Engineer: How does a small binder grip a helical surface where exposed hydrophobic side chains lie among charged and polar ones? That is the problem on S-adenosylmethionine decarboxylase proenzyme from Chrysiogenaceae.

The target is: MVHALAKHIIVEFYNCNPQIIGDVVLIQQHVEGAITFSTSSIEESFFQPTPENGANGTVITADIRVSIHTWPSHSYAAVDIFTPSNTIDPWLAYDYLKERLEAQYDSATELRRGQIKVGQGSPFQRSFL

The starting minibinder is: SFISVKDATDEDLQALRDLKAEYEGIVKAHSGQPKSNLVIRARAIIDGIDFFIEKVERRRAAQ

Backbone model:
Amino acid sequence: MVHALAKHIIVEFYNCNPQIIGDVVLIQQHVEGAITFSTSSIEESFFQPTPENGANGTVITADIRVSIHTWPSHSYAAVDIFTPSNTIDPWLAYDYLKERLEAQYDSATELRRGQIKVGQGSPFQRSFL
Amino acid sequence: SFISVKDATDEDLQALRDLKAEYEGIVKAHSGQPKSNLVIRARAIIDGIDFFIEKVERRRAAQ
Repeated sequence: MVHALAKHIIVEFYNCNPQIIGDVVLIQQHVEGAITFSTSSIEESFFQPTPENGANGTVITADIRVSIHTWPSHSYAAVDIFTPSNTIDPWLAYDYLKERLEAQYDSATELRRGQIKVGQGSPFQRSFL
Repeated sequence: SFISVKDATDEDLQALRDLKAEYEGIVKAHSGQPKSNLVIRARAIIDGIDFFIEKVERRRAAQ
């Protein structure tokens, strides 16, 4: 059985609504909304405008963190979602943000971080679970 | 989240609707400070609940 210590989703959101992704207050609301399904309270929430009239920020809980950087002139948002919890579905936060930013195209990659494997052969294949 | 989309019961959904109404009350009570962190967070919770309920209802309709 393969066990990962964390899931990490790297997200490209294309053709987002520029009025939404250029509004720092609204971006804070949406990123905080994206982690509402977490069982932990928000520990840190920091958002600020960028020189390109976008938003840059992060929300951190004990169980999940979400970071975002937006470029309204390109209708683009870069998002990453990280959770060390095996009970939180980071794809729900992804779905929420896709809808709220009105992204028309997206590319998302899930990375399994801290992989631990049970195997045979080389020492790296004989991990404990 | 308190509950997964696939496992949510009608009682869970009602509890979420009641919680949403509580936060709607907070937003109304602080209508003079719409950009405060309190109101931003309350709106985030309201919108997150709406999204969750919609996903549950869509999943049930597809079954």

Analyst: Every structure and outcome here is a computational prediction, not an observation. Each variant changes the binder and is compared with the incumbent, the best design so far.

Engineer: Take S1Q, I40L, R41D and R43L. Loop residue S1 grazes target T39. On the binder's second helix, I40 touches target V25, Q28 and Q29, R41 pairs with E32, and R43 meets Q29.

Analyst: The variant underperforms badly in silico, with no reliable pose. Aspartate may repel target E32, but that change is not isolated.

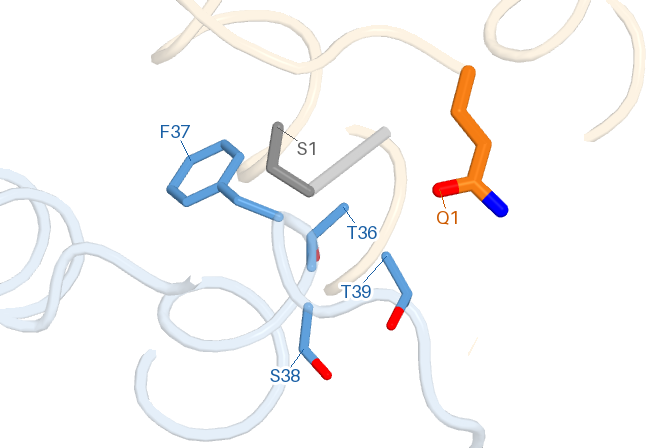
S1Q near target F37 and T39, overlaid on the earlier pose, with the old side chain gray, the new orange and target residues blue. Dashes in these pictures mark polar contacts in a single prediction; a bond that most other predictions lack is treated as absent in the text.

Engineer: What about I40L with D47Q and F51D? On that same helix, D47 bonds to target Y96 and R100, while F51 covers target L92, D95, Y96, E99 and R100.

Analyst: It underperforms heavily, and its placement is uncertain. Losing a salt bridge and putting an acid near target acids could both hurt.

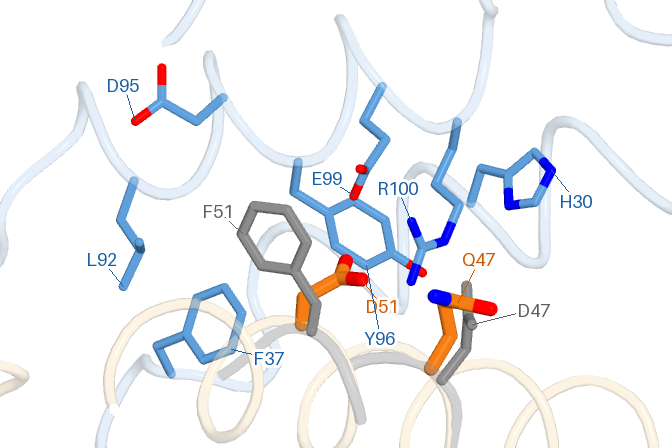
F51D and D47Q, overlaid on the earlier pose, near target D95, Y96, E99 and R100.

Engineer: And R43S alone, against target Q29?

Analyst: It underperforms by a wide margin. Serine still touches Q29, and binder S1 gains a backbone hydrogen bond to target T39, so the contacts leave this unexplained.

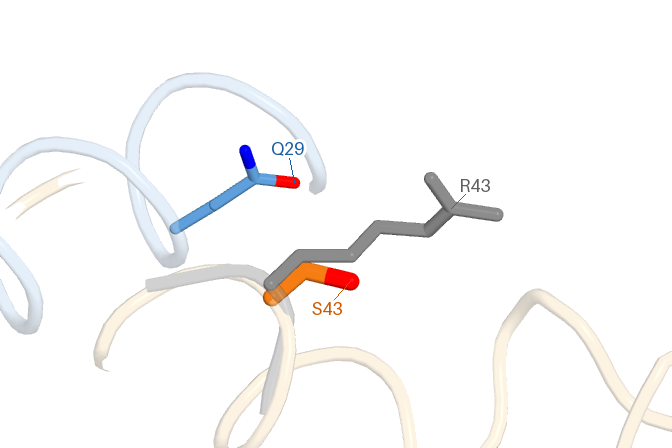
R43S beside target Q29.

Engineer: Consider A44V, E54D and K55E, all helical. A44 touches target Q29 and E32, E54 lies near E99, and K55 touches L92 and pairs with D95.

Analyst: This greatly underperforms, without a credible pose. Valine may crowd the interface, or E55 may repel target D95.

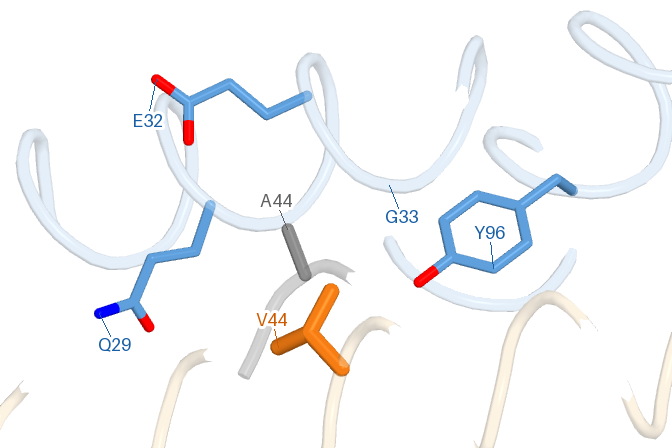
A44V near target Q29, E32 and G33.

Engineer: How does R41W fare? The arginine pairs with target E32 and touches I42.

Analyst: It underperforms. Tryptophan contacts target E32, I35, T36 and I42, but the added surface apparently does not repay the lost salt bridge.

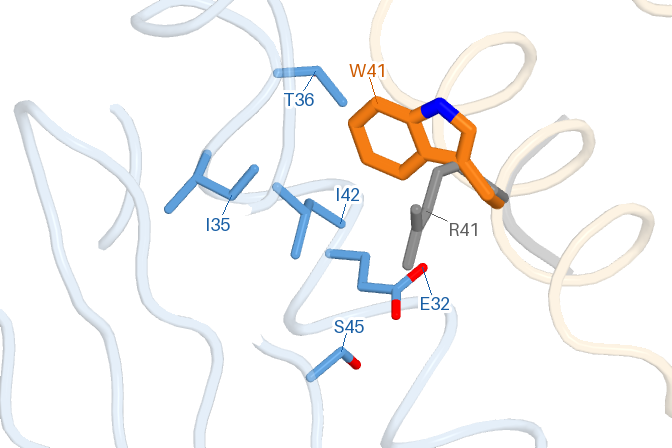
R41W among target E32, I35, T36 and I42.

Engineer: Now S1F, N37R and F52W. Binder S1 skims target T39, binder N37 hydrogen-bonds to target Q28, and binder F52 rests against target F37.

Analyst: The combination underperforms severely. F1 reaches target I88, R37 pairs with E32, and W52 bonds to T36. Yet the pose shifts and binder I40 leaves target V25 and Q28, so the new contacts may displace useful ones.

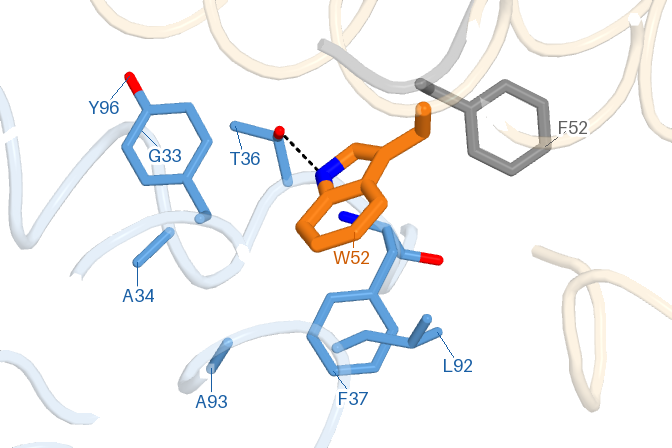
F52W near target T36, F37, L92 and Y96.

Engineer: What of K35R, D47H and G48L? Binder loop residue K35 touches target V25, D47 holds target Y96 and R100, and helical G48 only brushes G33, T36, F37 and Y96.

Analyst: It underperforms sharply and finds no dependable pose. Histidine probably forfeits the salt bridge, though the cause stays unresolved.

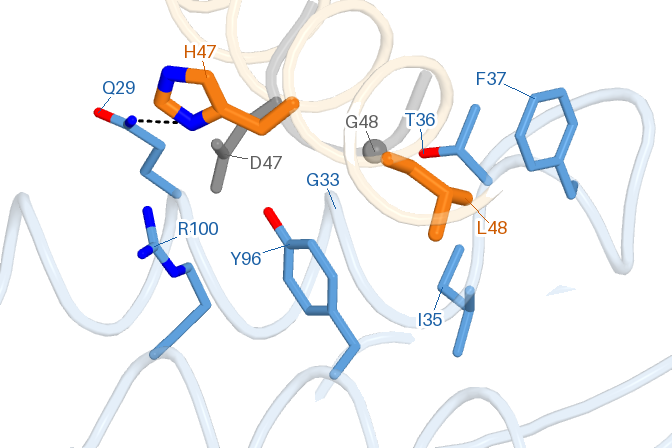
G48L and D47H near target G33, F37, Y96 and R100.

Engineer: Suppose F51S alone replaces the ring lying over target L92, Y96 and their neighbours.

Analyst: That underperforms by a lot. Serine touches only target Y96, the pose moves, and binder V5 and K55 lose target L92. The ring seems to be an anchor.

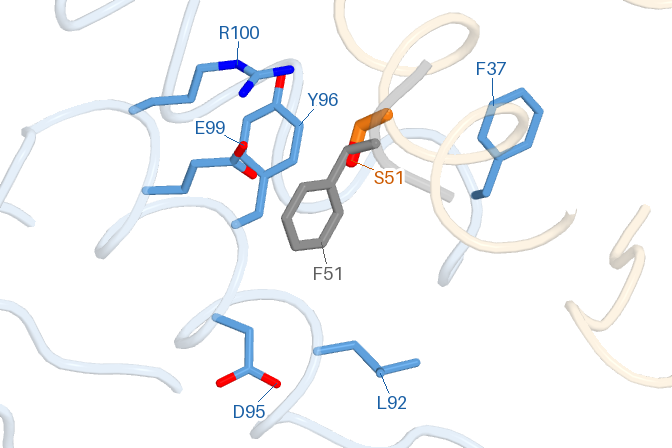
F51S facing target L92, D95, Y96 and E99.

Engineer: And K55M, where lysine meets target L92 and D95?

Analyst: It runs about level with the incumbent. Methionine merely grazes L92 and cannot pair with D95, suggesting that this salt bridge contributes little.

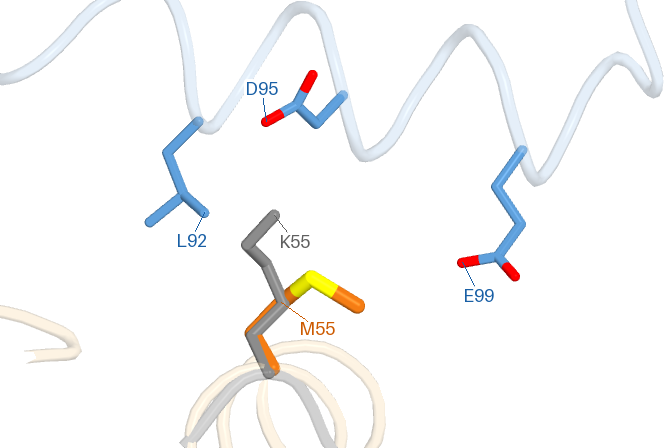
K55M near target L92, D95 and E99.

Engineer: Take R41I, D47E and E54K. The old residues pair with target E32, pair with R100 and sit near E99, respectively.

Analyst: In silico it underperforms badly, with no trustworthy pose. Any relief of repulsion at E99 may be outweighed by disturbing the salt bridges.

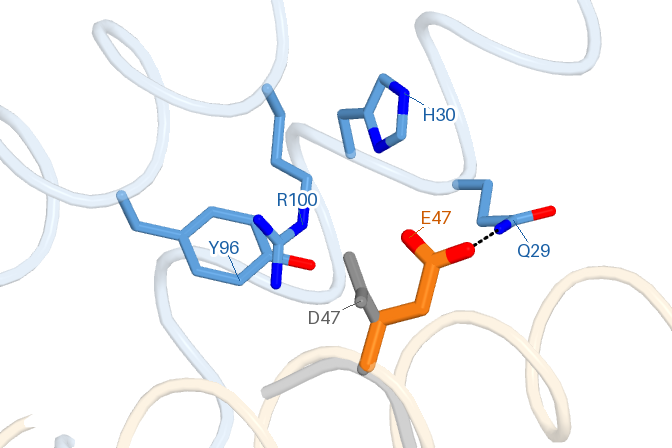
D47E near target Y96 and R100.

Engineer: What about S1V, A44V and E54N, where the originals lie by target T39, by Q29 and E32, and by E99?

Analyst: It greatly underperforms and cannot be placed with confidence. A44V recurs in a poor variant, which suggests crowding without proving it.

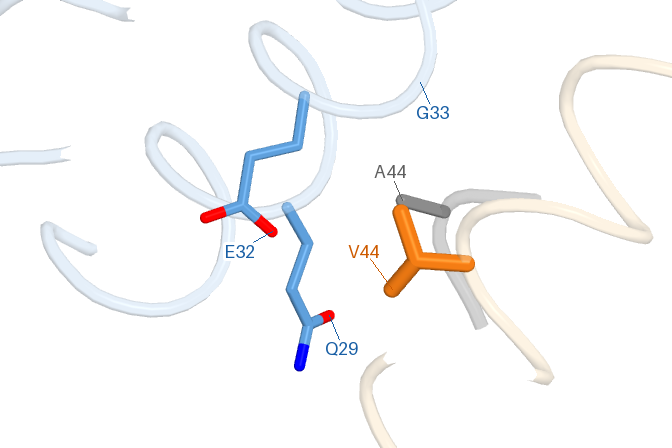
A44V beside target Q29, E32 and G33.

Engineer: And G48A, at the glycine skimming target G33, T36, F37 and Y96?

Analyst: It outperforms by a wide margin and becomes the incumbent. Alanine settles against target G33, T36 and F37, although binder V5 and K55 lose target L92. The methyl probably fills a hollow, and alanine also suits a helix better than glycine.

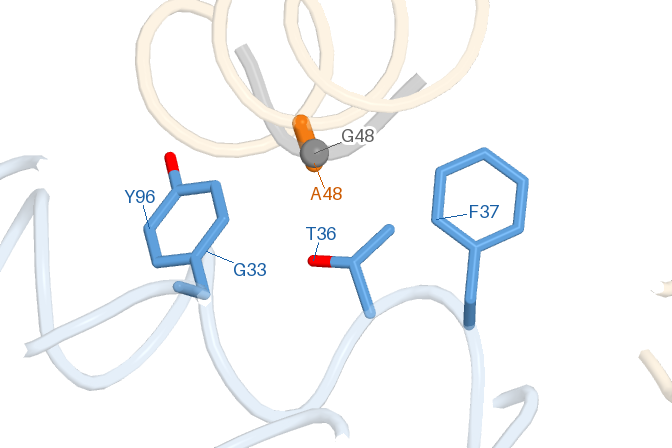
G48A against target G33, T36 and F37.

Engineer: From there, consider F2P, I3L and F51W. Loop residues F2 and I3 make no lasting contact, while F51 covers target D95, Y96, E99 and R100.

Analyst: It roughly ties, so the incumbent stays. W51 adds target L92 and a hydrogen bond to E99, and P2 brushes target F37. Why these bring no net gain is unclear.

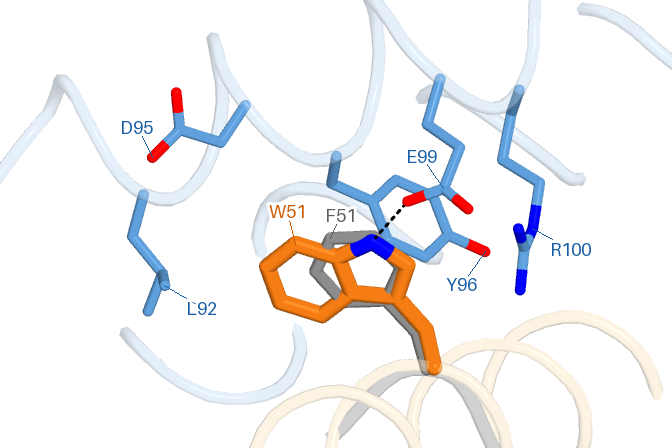
F51W near target L92, Y96 and E99.

Engineer: How about R41V, A48M, K55R and R58K? R41 pairs with target E32, A48 meets G33, T36 and F37, K55 now lacks a steady partner, and helical R58 pairs with E99.

Analyst: It underperforms heavily, leaving the pose undetermined. Losing the E32 pairing is one possible cause, and a poor methionine fit is another.

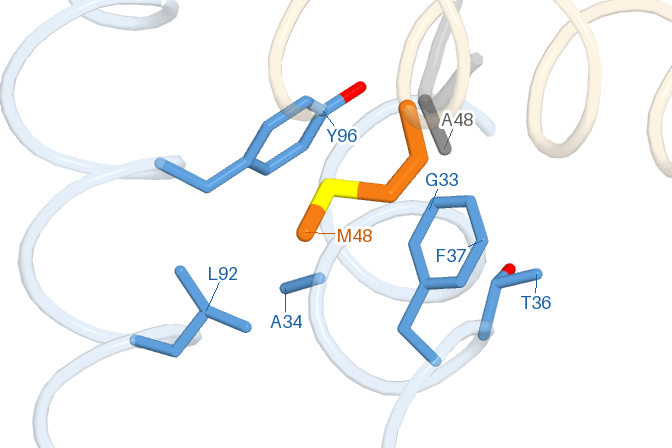
A48M near target G33, T36, F37 and Y96.

Engineer: Then I40M, R43S and F51L? I40 and R43 share target Q29, and F51 lies over target Y96.

Analyst: This too underperforms severely, with no reliable pose. R43S already did badly alone, and leucine may cover less than the ring did.

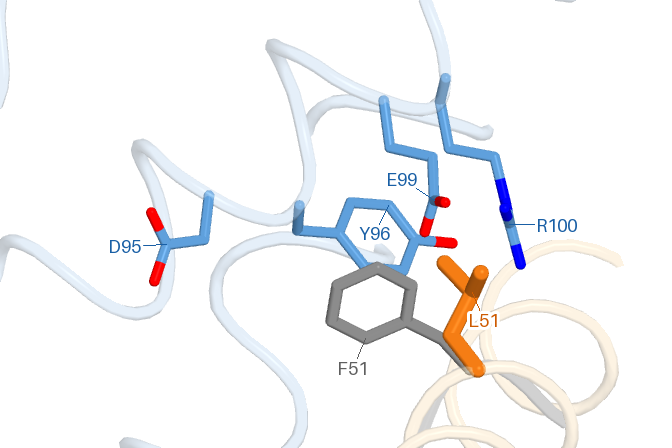
F51L, overlaid on the earlier pose, near target D95, Y96, E99 and R100.

Engineer: What does R43K do at that contact with target Q29?

Analyst: It about matches the incumbent and is not kept. Lysine retains the contact. Given serine's result, length or positive charge probably matters here.

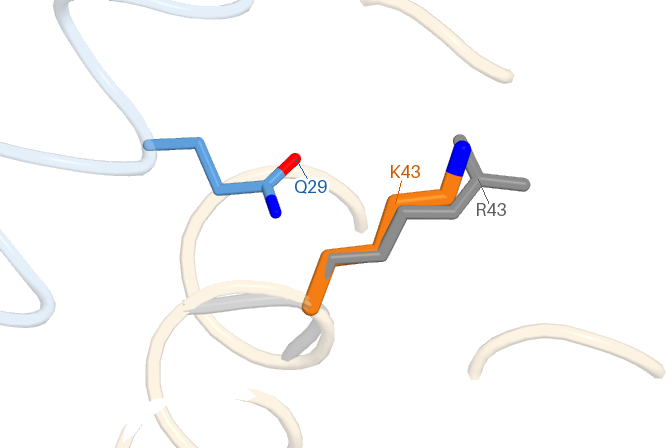
R43K beside target Q29.

Engineer: And F52L, against target F37?

Analyst: It underperforms. Leucine still touches F37, but binder L16 loses that ring and binder R41 loses its salt bridge to target E32. Phenylalanine may support the surrounding fit.

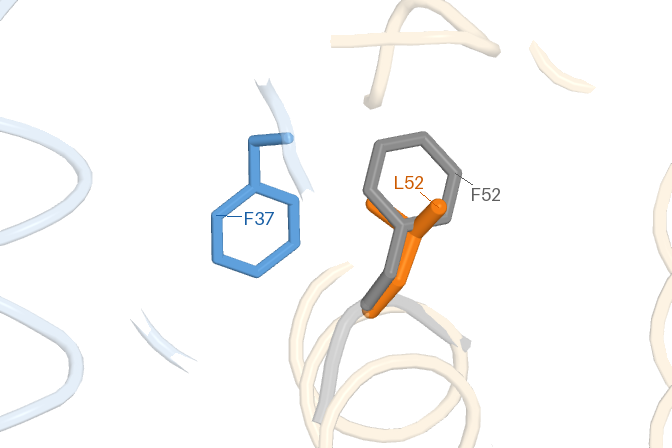
F52L beside target F37.

Engineer: Consider I3L, A44G and F51W. I3 has no steady partner, A44 meets target Q29 and E32, and F51 covers the patch around target Y96.

Analyst: The variant outperforms, and all three changes carry forward. L3 and W51 reach target F37, W51 bonds to E99, and G44 only skims the target. Binder F2 gains target D89, and A48 gains Y96. Glycine may let the helix seat closer, but the earlier tie with I3L and F51W also included F2P, so A44G is not isolated.

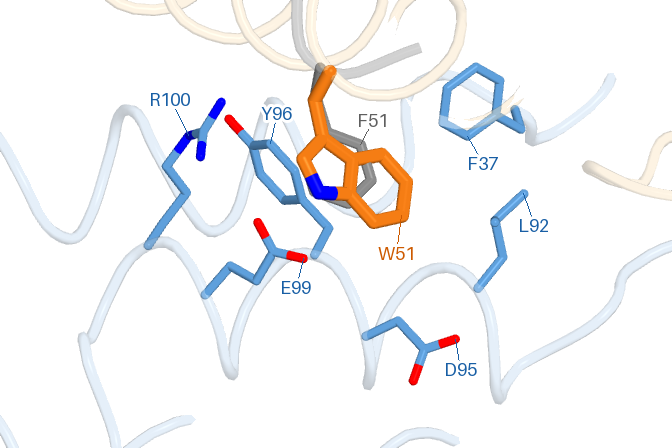
F51W among target F37, L92, Y96 and E99.

Engineer: What about F2P, Y23S, R43K and A48I? F2 now touches target T87 and D89, Y23 on the first helix has no steady target contact, R43 meets Q29, and A48 meets G33, T36, F37 and Y96.

Analyst: It outperforms in silico and takes over. P2 lies against target I88 and D89, S23 stays clear, K43 keeps Q29, and I48 adds A34. Isoleucine may fill the hollow more completely, though the credit belongs to the set.

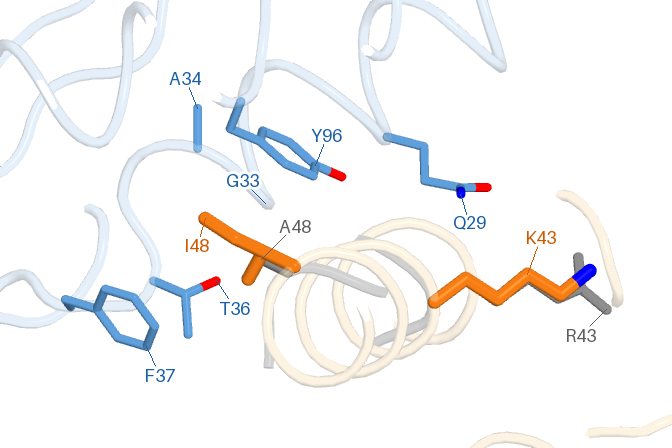
A48I and R43K near target Q29, G33, A34, F37 and Y96.

Engineer: Which design is best overall?

Analyst: That one, which far outperforms the start in silico and has a confidently predicted interface. It carries F2P, I3L, Y23S, R43K, A44G, A48I and F51W.

Its sequence is: SPLSVKDATDEDLQALRDLKAESEGIVKAHSGQPKSNLVIRAKGIIDIIDWFIEKVERRRAAQ

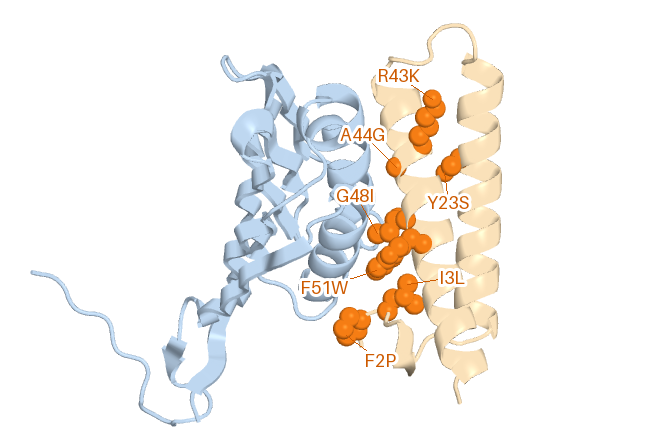
The final complex, with the target pale blue, the binder pale orange and side chains differing from the start as orange spheres.

Engineer: So what does this target want?

Analyst: The predictions favor a helix with a hydrophobic centre and polar flanks. Binder position 48 wants alanine or, in the final setting, isoleucine against target G33, T36 and F37. Leucine and methionine there appear only in poor combinations. Position 51 favors an aromatic ring over target Y96, and 52 favors phenylalanine against target F37, which binder L3 and L16 also touch.

On the flanks, the predictions favor R41 opposite target E32 and a long basic residue at 43. Binder I40 against target V25 and D47 against target R100 persist, though neither is changed alone. Position 55 tolerates losing its charge, and 44 seems best kept small. Avoid serine at 43 or 51, and avoid trading the E32 salt bridge for bulk.